# Designing a minibinder against a bacterial short-chain dehydrogenase

Target, a bacterial short-chain dehydrogenase: MEIAVVTGAARGFGLEIARRLRARGYEVVLADVDAAVEDAARAIGGHGAVADVRDPEAHRSVAARAAALGRVSVWVNNAGVVLTGQPWEHGDDVVRRTVEVNLLGVVFGCQAAVDVMRAGGGRILNIASMSAFGPVPGLAVYAATKAAVLTFGLSLHGDLERAGVPVRVLTCCPDAADTKLLRDVQDDPASAILFSGGGLLSAAEVADRAVAMLDGRRLVRALPAYRAGMARAGAVVPSLGLKVLDLLRRFGDRRRTGA

Starting binder: MTKEEFVEKVMAEFSDDPFDSKLYRKWAKLLKNLLEEMLKYPEEFDEEDQEIIRRILDVATEIERATSDDEVKAAYRHYLETLYDIGEELE

Structure prediction before any mutation:
């Protein structure tokens, strides 16, 4: 029996991934800090677990429960929180929580996943963000955590290969179609195009492509791929990213003050 | 990294996924419309900014007008080269 674990799975992208893993014949353990994960799991015939990804023991408990069901071969670190706004104005507690959930939650999940998969092999899929590739307006702390997930995943993959551990680490960098950032700029369709696929792919279609990574050789995917160019250029030539932010801000200010 | 290295890294995304040129063209049309709208406000954007917007608009138009998968990929490569060049000129 092949077992998949998905964190952040009570709703949204994580639940869509869990549905697709169920459709592929996996038994799925759906983990979330929100107790609603129990109902979400029941609805798709999965196994619910209330777990806070900030707690390393929660991951070990989820891993043990999954291993009791069969061979764990897929582990999806999807739990995450969005933080937007001026980074010098964020409260200390929300900054700490963002780092703990988005980065440490992935690290702890990977540790538990490797422990249960190293003998039989498997794949870890980390859900980062399009913002992992370079500067993104209004997301400094969030983007930093997602860039760290990307780098951590690639480093861990290399370490596992060197150690002869048959576990692959994949990083999915989706556009944040229904995030707080998109909602904050959705009255300005032009900004949405720069931060999302312009609504051209549904959350379901993005989840299809994310799960398809499990079958391929790519360690990193931007979903959709055409969105990555600007962010990746901004990582290589930071003045480009900063210029784009300035143009967007001035265009947005113009629209608010009228024509 | 060099412009060629940057472009090849990003273009590798095309080799591992079913290519969907229709999505690229639709996205390029939306990007083109945005950039055209921005150019209607010359008092908000000085001449340097307007030139940057026009350069991106030109390559977005190339992507939108492309008619085959190979043409879309070539136009997208040109888009990436243009972004790199703009960034280097600002550095």
């Amino acid at each position: 029996m092949e077992i998949a674990v998905v964190t952040g799975a009570a709703r949204g992208f994580g639940l869509e991934i869990a549905r697709r893993l169920r459709a592929r014949g996996y038994e799925v353990v759906l983990a979330d800090v929100d107790a609603a994960v129990e109902d979400a799991a029941r609805a798709i015939g999965g196994h619910g677990a209330v777990a806070d990804v900030r707690d390393p023991e929660a991951h070990r408990s989820v891993a043990a429960r999954a291993a009791a069901l069969g061979r764990v071969s897929v582990w999806v670190n999807n739990a995450g929180v969005v933080l937007t706004g001026q980074p010098w104005e964020h409260g200390d507690d929300v900054v700490r929580r963002t780092v703990e959930v988005n980065l440490l939650g992935v690290v702890f999940g990977c540790q538990a996943a490797v422990d249960v998969m190293r003998a039989g092999g498997g794949r870890i899929l980390n859900i980062a963000s399009m913002s992992a590739f370079g500067p993104v307006p209004g997301l400094a702390v969030y983007a930093a955590t997602k860039a760290a997930v990307l780098t951590f995943g690639l480093s861990l993959h290399g370490d596992l290969e060197r150690a002869g551990v048959p576990v692959r680490v994949l990083t999915c960098c989706p556009d944040a179609a229904d995030t707080k950032l998109l909602r904050d700029v959705q009255d300005d369709p032009a900004s949405a195009i720069l931060f999302s696929g312009g609504g051209l792919l549904s959350a379901a279609e993005v989840a299809d492509r994310a799960v398809a990574m499990l079958d391929g050789r790519r360690l990193v995917r931007a979903l959709p791929a055409y969105r990555a160019g600007m962010a990746r250029a901004g990582a290589v030539v930071p003045s480009l990213g900063l210029k784009v932010l300035d143009l967007l801000r001035r265009f947005g200010d113009r629209r608010r003050t009228g024509a | 990294m060099t412009k060629e290295e940057f472009v090849e890294k990003v273009m590798a995304e095309f080799s591992d996924d079913p290519f969907d040129s229709k999505l690229y063209r639709k996205w390029a049309k939306l990007l083109k419309n945005l950039l055209e709208e921005m150019l209607k406000y010359p008092e908000e954007f000085d001449e340097e900014d307007q030139e940057i917007i026009r350069r991106i608009l030109d390559v977005a138009t190339e992507i939108e007008r492309a008619t085959s998968d190979d043409e879309v990929k070539a136009a997208y490569r040109h888009y990436l080269e243009t972004l790199y060049d703009i960034g280097e000129e600002l550095e």

All structures here are computed, and every effect on binding is predicted from those models rather than measured.

## The target surface from Arg232 to Leu240

If we give the binder histidine in place of Tyr24 and serine in place of Gly87, do we lose predicted affinity? Tyr24 rests against target Tyr226, while Gly87 only grazes target Val237, Ser239 and Leu240.

Yes, predicted affinity falls, and the starting design remains the incumbent, the best so far. His24 still meets target Tyr226 and Ser87 presses on target Val237 and Leu240, but binder Glu91 loses its hydrogen bond to the backbone of target Ser239. A side chain at 87 may displace the binder's tail, though either mutation could be responsible.

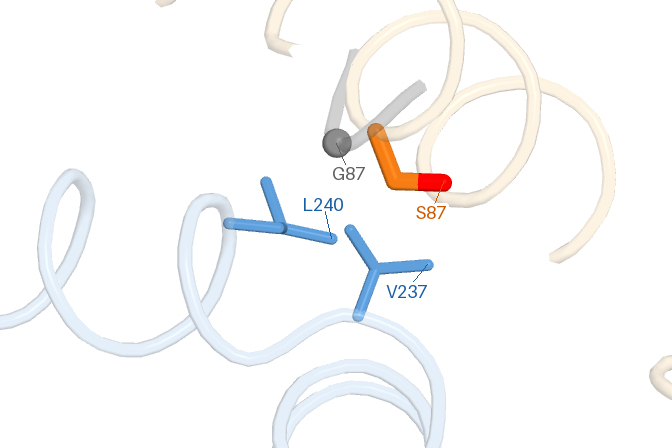
Serine (orange) in place of binder Gly87 (gray), with target Val237 and Leu240 (blue). Here and below, any dashes link polar atoms that lie close in one sampled model; only those that persist from model to model count as bonds in the text.

Does predicted affinity go up or down with valine in place of each of binder Met1, Phe6 and Leu23, and glycine in place of Ala12? Met1 touches target Val236, and Phe6 covers target Arg232, Ala233 and Val236. The other two make only glancing contact.

Down, by a lot. Val1 has no steady contact and Val6 reaches only target Val236, although Val23 meets target Tyr226. Smaller side chains probably leave this patch poorly covered, and glycine may loosen the binder's first helix.

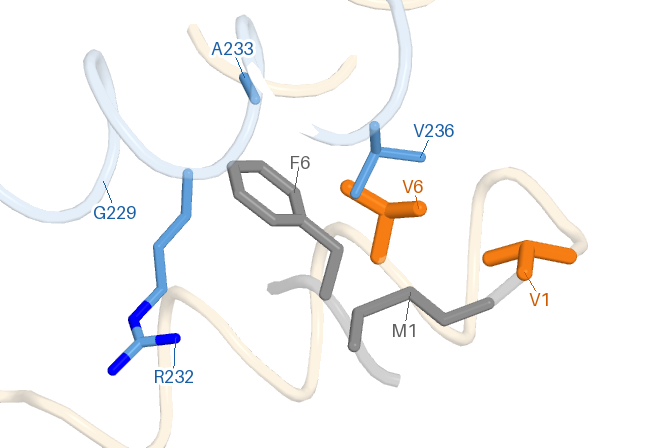
Valines in place of binder Phe6 and Met1, with target Arg232, Ala233 and Val236.

## The target surface from Lys243 to Arg254

Would one anticipate weaker predicted binding than the incumbent's with glutamine in place of binder Asp17 and tyrosine in place of Phe45? Asp17 forms a salt bridge with target Arg221, and Phe45 lies against target Leu247, Arg250 and Phe251.

No, better binding is predicted, and both mutations carry forward. Tyr45 stays against target Leu247 and Arg250 and hydrogen-bonds to the target backbone at Leu247 and Phe251. Gln17 still touches target Arg221, while binder Asp16 takes over the salt bridge. The new hydroxyl plausibly anchors a ring that already fits, though its effect is not isolated.

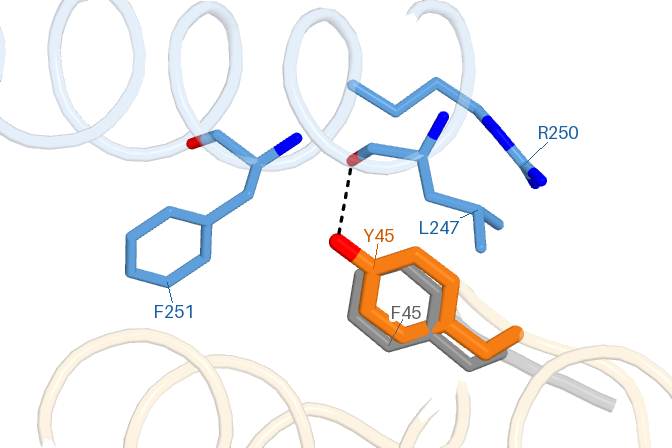
Tyrosine in place of binder Phe45, with target Leu247, Arg250 and Phe251.

If we put glutamine in place of binder Met1 and alanine in place of Leu34, do we lose predicted affinity? Met1 touches target Val236, and Leu34 sits among target Ala190, Ile193, Leu248 and Phe251.

Yes, it falls. Gln1 keeps the same contact, but Ala34 reaches only target Ala190, and binder Tyr45 loses its hydrogen bond to target Phe251. Alanine is probably too small to fill this hydrophobic space.

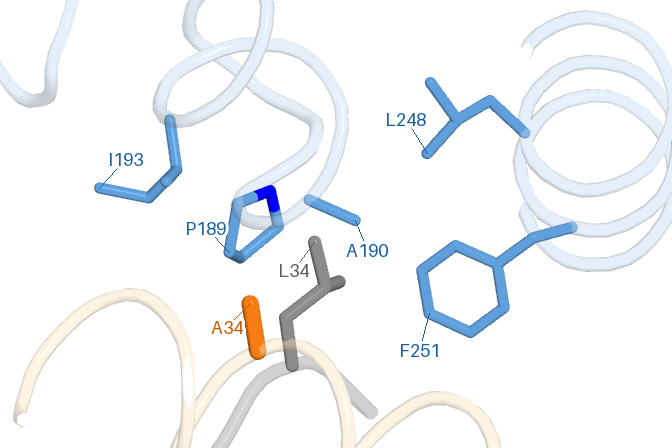
Alanine in place of binder Leu34, with target Ala190, Ile193, Leu248 and Phe251.

Which way would you expect affinity to move with tyrosine in place of binder Phe14, leucine in place of Tyr45, glutamate in place of Ile52 and methionine in place of Glu88? Phe14 touches target Ala225, Tyr45 makes its backbone hydrogen bonds, Ile52 leans on target Lys243, and Glu88 brushes target Val237.

Sharply down, in the prediction. Tyr14 hydrogen-bonds to the backbone of target Ala222, Glu52 pairs with target Lys243, and Met88 settles on target Val237. Leu45, however, hardly reaches target Leu247. Losing the ring and hydroxyl at 45 may outweigh all those additions.

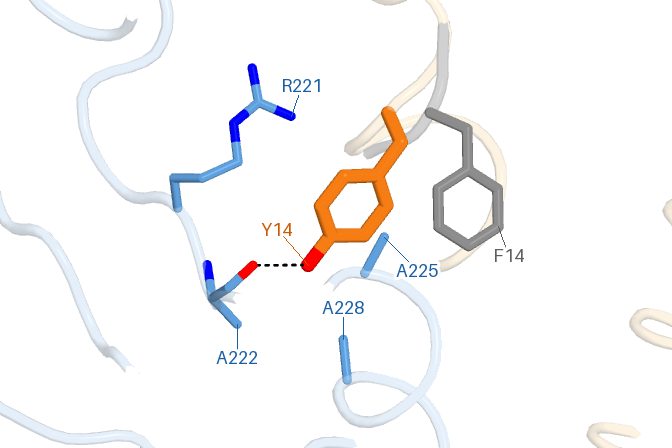
Tyrosine in place of binder Phe14, with target Arg221, Ala222, Ala225 and Ala228.

Should we expect a variant with arginine in place of binder Glu44 and leucine in place of Asp49 to bind less well? Glu44 forms a salt bridge with target Arg254, as Asp49 does with target Lys243 and Arg250.

Yes, much weaker binding is predicted. Leu49 touches the same partners but cannot balance their charge. Arg44 hydrogen-bonds to the backbone of target Phe251, yet brings a positive charge close to target Arg254. Both mutations seem poorly matched to this basic surface.

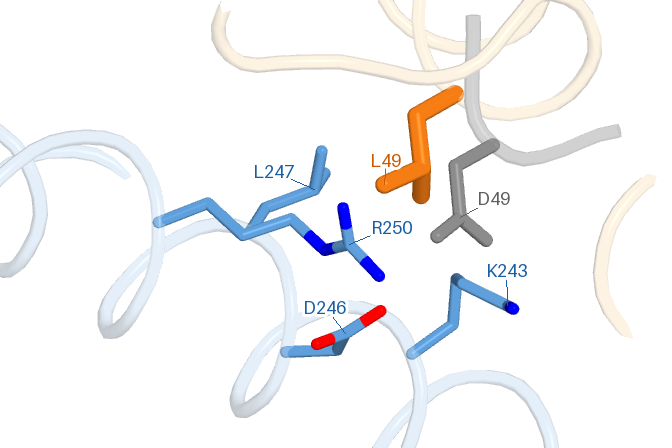
Leucine in place of binder Asp49, with target Lys243, Leu247 and Arg250.

## Target Tyr226 and the binder's tail

If we put tyrosine in place of binder Leu23 and phenylalanine in place of Leu90, does predicted affinity suffer? Leu23 contacts target Leu200, Leu201 and Tyr226, and Leu90 contacts target Ser239 and Lys243.

Yes, it drops steeply. Phe90 keeps the same partners, but Tyr23 loses target Leu200, and binder Leu83 parts from target Leu240. The bulkier rings may shift how the binder sits, though the contacts do not clearly explain so large a drop.

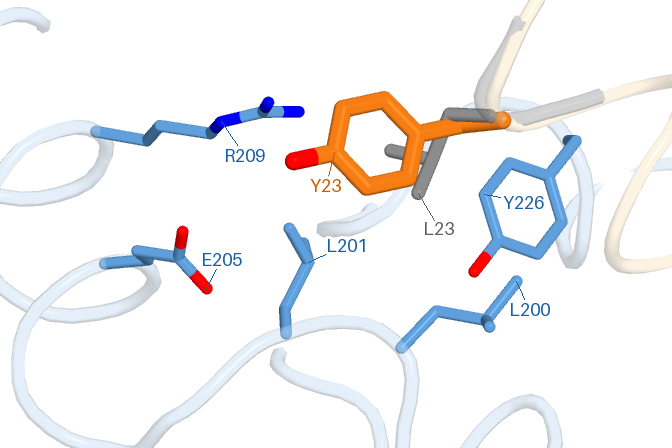
Tyrosine in place of binder Leu23, with target Leu200, Leu201 and Tyr226.

Is predicted affinity pushed up or down by leucine in place of binder Trp27, glutamine in place of Glu44, tyrosine in place of Asp49 and alanine in place of Leu80? Trp27 rests on target Tyr226 and Leu80 on target Gly229, while the acids pair with target Lys243, Arg250 and Arg254.

Far down. The variant cannot be placed reliably on the target, so its contacts are unknown. Removing salt bridges and hydrophobic bulk together is a plausible cause.

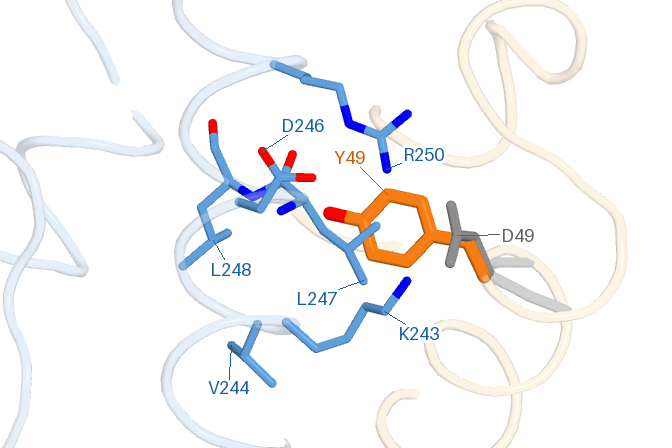
Tyrosine in place of binder Asp49, overlaid on the incumbent's pose, with target Lys243, Leu247 and Arg250.

Would one anticipate weaker predicted binding with methionine in place of both binder Phe14 and Glu91, arginine in place of Tyr24 and glutamine in place of Ile52? Phe14, Tyr24 and Ile52 touch target Ala225, Tyr226 and Lys243 respectively, and Glu91 hydrogen-bonds to target Ser239.

Yes, far weaker binding is predicted, and the modelled arrangement is too uncertain to read. Adding an arginine and removing an acid may both be unwelcome at a positively charged site, but no single mutation can be blamed.

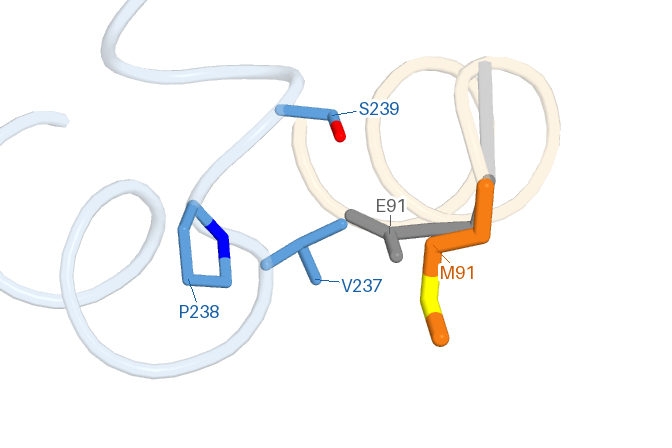
Methionine in place of binder Glu91, overlaid on the incumbent's pose, with target Val237, Pro238 and Ser239.

## Around target Arg218 and Arg254

If we put leucine in place of binder Lys9, aspartate in place of both Ala12 and Glu43, and valine in place of Glu44, do we lose predicted affinity? Lys9 lies near the like charge of target Arg232, Ala12 skims target Arg218, and both glutamates pair with target Arg254.

No, we gain it, and this variant becomes the incumbent. Asp12 forms a salt bridge and a backbone hydrogen bond with target Arg218, while Leu9 only brushes target Arg232. Asp43 keeps the bridge to target Arg254, and Val44 gives up its own but lies against target Arg250 and Arg254. Binder Glu13 also gains a bridge to target Arg221, and binder Ser15 a hydrogen bond to target Arg218. Better charge matching along the first helix is a likely reason, though the four mutations cannot be separated.

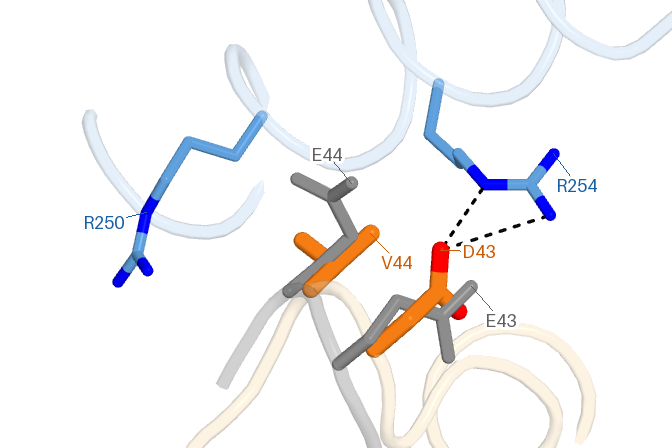
Valine in place of binder Glu44 and aspartate in place of Glu43, with target Arg250 and Arg254.

Would you expect affinity to rise or fall with arginine in place of binder Glu37, lysine in place of Asp43, tyrosine in place of Gly87 and isoleucine in place of Glu91? Glu37 touches target Phe251, Asp43 pairs with target Arg254, Gly87 makes only faint contact, and Glu91 hydrogen-bonds to target Ser239.

It is predicted to fall a long way. Arg37 sits near the like charge of target Arg254, Lys43 finds no steady partner, and Ile91 loses the hydrogen bonds. Tyr87 does meet target Val237 and Leu240, but the charge reversals probably hurt, and the ring may add crowding.

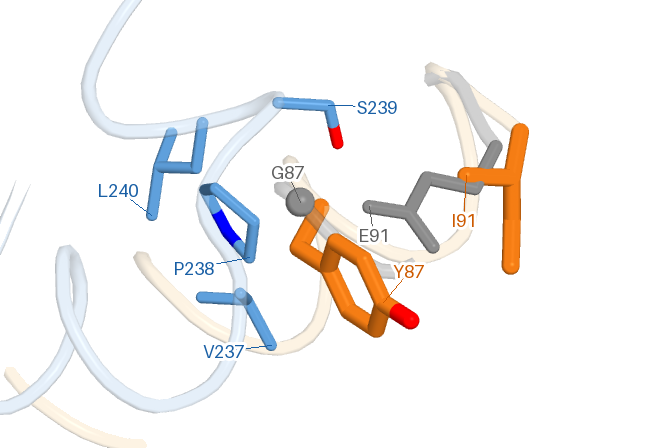
Tyrosine in place of binder Gly87 and isoleucine in place of Glu91, with target Val237, Ser239 and Leu240.

## The binder's fourth helix and aromatic contacts

Should a variant with methionine in place of binder Ile86 and isoleucine in place of Gly87 be expected to bind less well? Ile86 rests on target Leu240, which Gly87 just grazes.

Yes, much weaker binding is predicted. Ile87 contacts target Val237 and Leu240, but Met86 scarcely reaches that leucine and binder Leu83 loses it. Serine, tyrosine and isoleucine at 87 all appear in poorer variants, which suggests little room there, although none is tested alone.

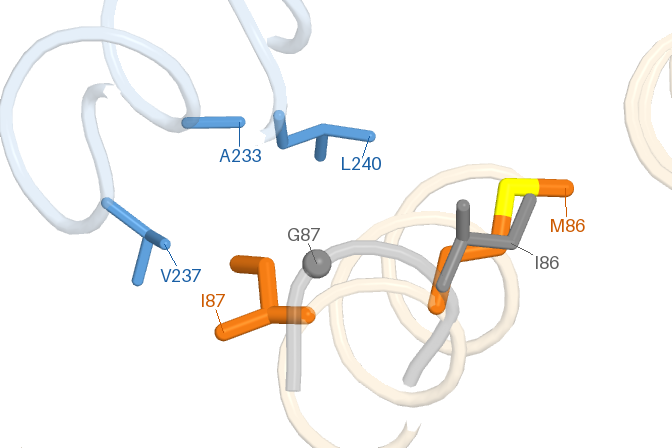
Isoleucine in place of binder Gly87 and methionine in place of Ile86, with target Ala233, Val237 and Leu240.

If we put phenylalanine in place of binder Trp27 and methionine in place of Glu88, do we lose predicted affinity? Trp27 lies against target Tyr226, and Glu88 brushes target Val237.

No, predicted affinity is about the same, and the incumbent stays. Phe27 still meets target Tyr226, so a smaller ring appears sufficient. Met88 settles on target Val237 without evident benefit.

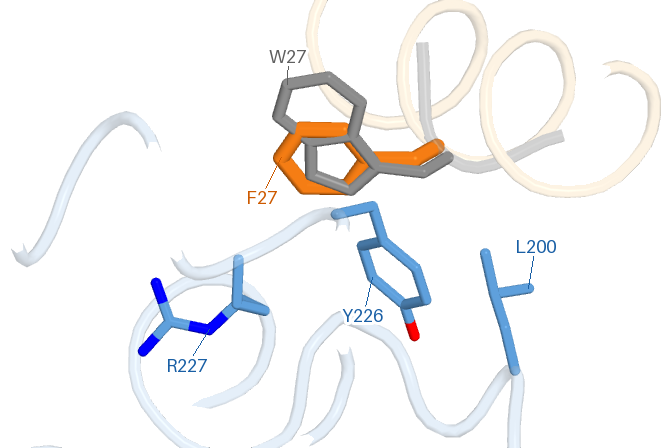
Phenylalanine in place of binder Trp27, with target Leu200, Tyr226 and Arg227.

Does valine in place of binder Phe14, together with phenylalanine in place of Trp27, push predicted affinity up or down? In this incumbent Phe14 only skims target Ala225, while Trp27 rests on target Tyr226.

Neither direction, it seems, so the incumbent stands. Both new residues keep the old contacts, while several polar contacts elsewhere rearrange. Position 14 appears not to need its ring, and phenylalanine again seems adequate at 27.

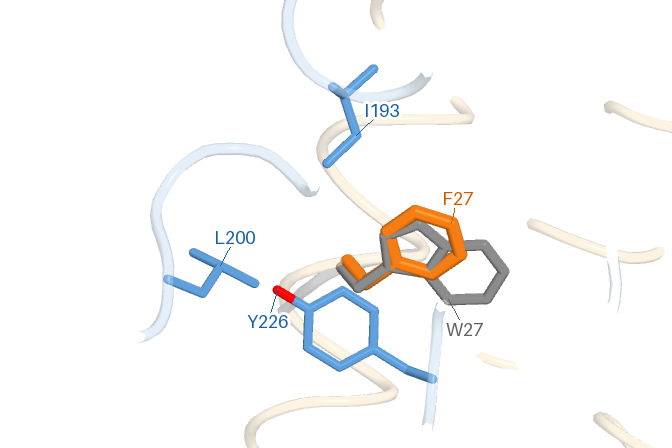
Phenylalanine in place of binder Trp27, with target Ile193, Leu200 and Tyr226.

Would one anticipate weaker predicted binding with asparagine in place of both binder Asp49 and Tyr84, methionine in place of Leu83 and glutamate in place of Leu90? Asp49 pairs with target Lys243 and Arg250. Leu83 covers target Met230, Ala233 and Leu240, Tyr84 covers target Val236 and Val237, and Leu90 touches target Ser239 and Lys243.

Yes, far weaker binding is predicted, with no trustworthy placement of the binder. Lost charge at 49 and lost hydrophobic surface on the fourth helix are both plausible causes.

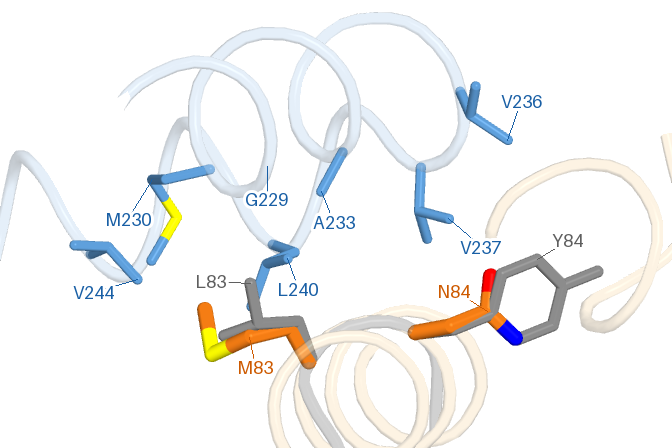
Methionine in place of binder Leu83 and asparagine in place of Tyr84, overlaid on the incumbent's pose, with target Met230, Ala233, Val236, Val237 and Leu240.

## The whole interface

The best design carries Gln17 and Tyr45 from one variant and Leu9, Asp12, Asp43 and Val44 from another. It is predicted to bind far better than the starting design, and its interface is modelled with confidence.

Final binder: MTKEEFVELVMDEFSDQPFDSKLYRKWAKLLKNLLEEMLKYPDVYDEEDQEIIRRILDVATEIERATSDDEVKAAYRHYLETLYDIGEELE

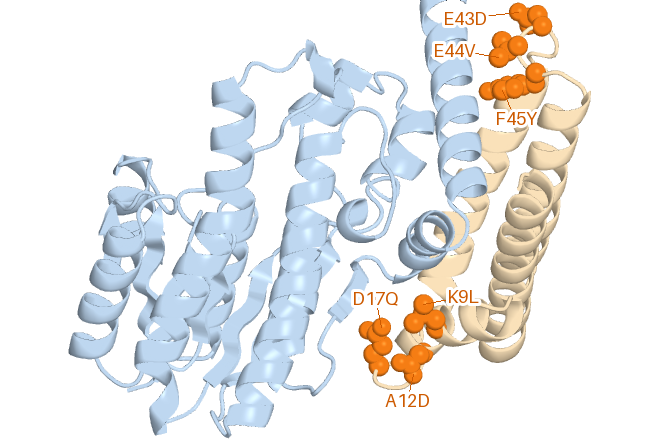
The final complex, with the target in pale blue, the binder in pale orange and side chains that differ from the start as orange spheres.

The predictions favor a hydrophobic binding face accompanied by acids, although every variant combines mutations, so each position's role is inferred. Large nonpolar or aromatic side chains at binder positions 6, 83, 84 and 86 cover target Ala233, Val236, Val237 and Leu240. Binder Leu34 fits between target Ala190 and Phe251, and binder Leu23, Tyr24 and either tryptophan or phenylalanine at 27 surround target Tyr226. Tyrosine at binder position 45 supplies both a ring and hydrogen bonds to the target backbone.

Acids at binder positions 12, 13, 16, 43 and 49 complement target Arg218, Arg221, Lys243, Arg250 and Arg254, while binder Glu91 hydrogen-bonds to target Ser239. On the binder, the predictions argue against positive charges near target Arg254, replacing Asp49, shrinking Phe6, Leu34 or Tyr45, enlarging Leu23 and Leu90 together, and adding a side chain at Gly87.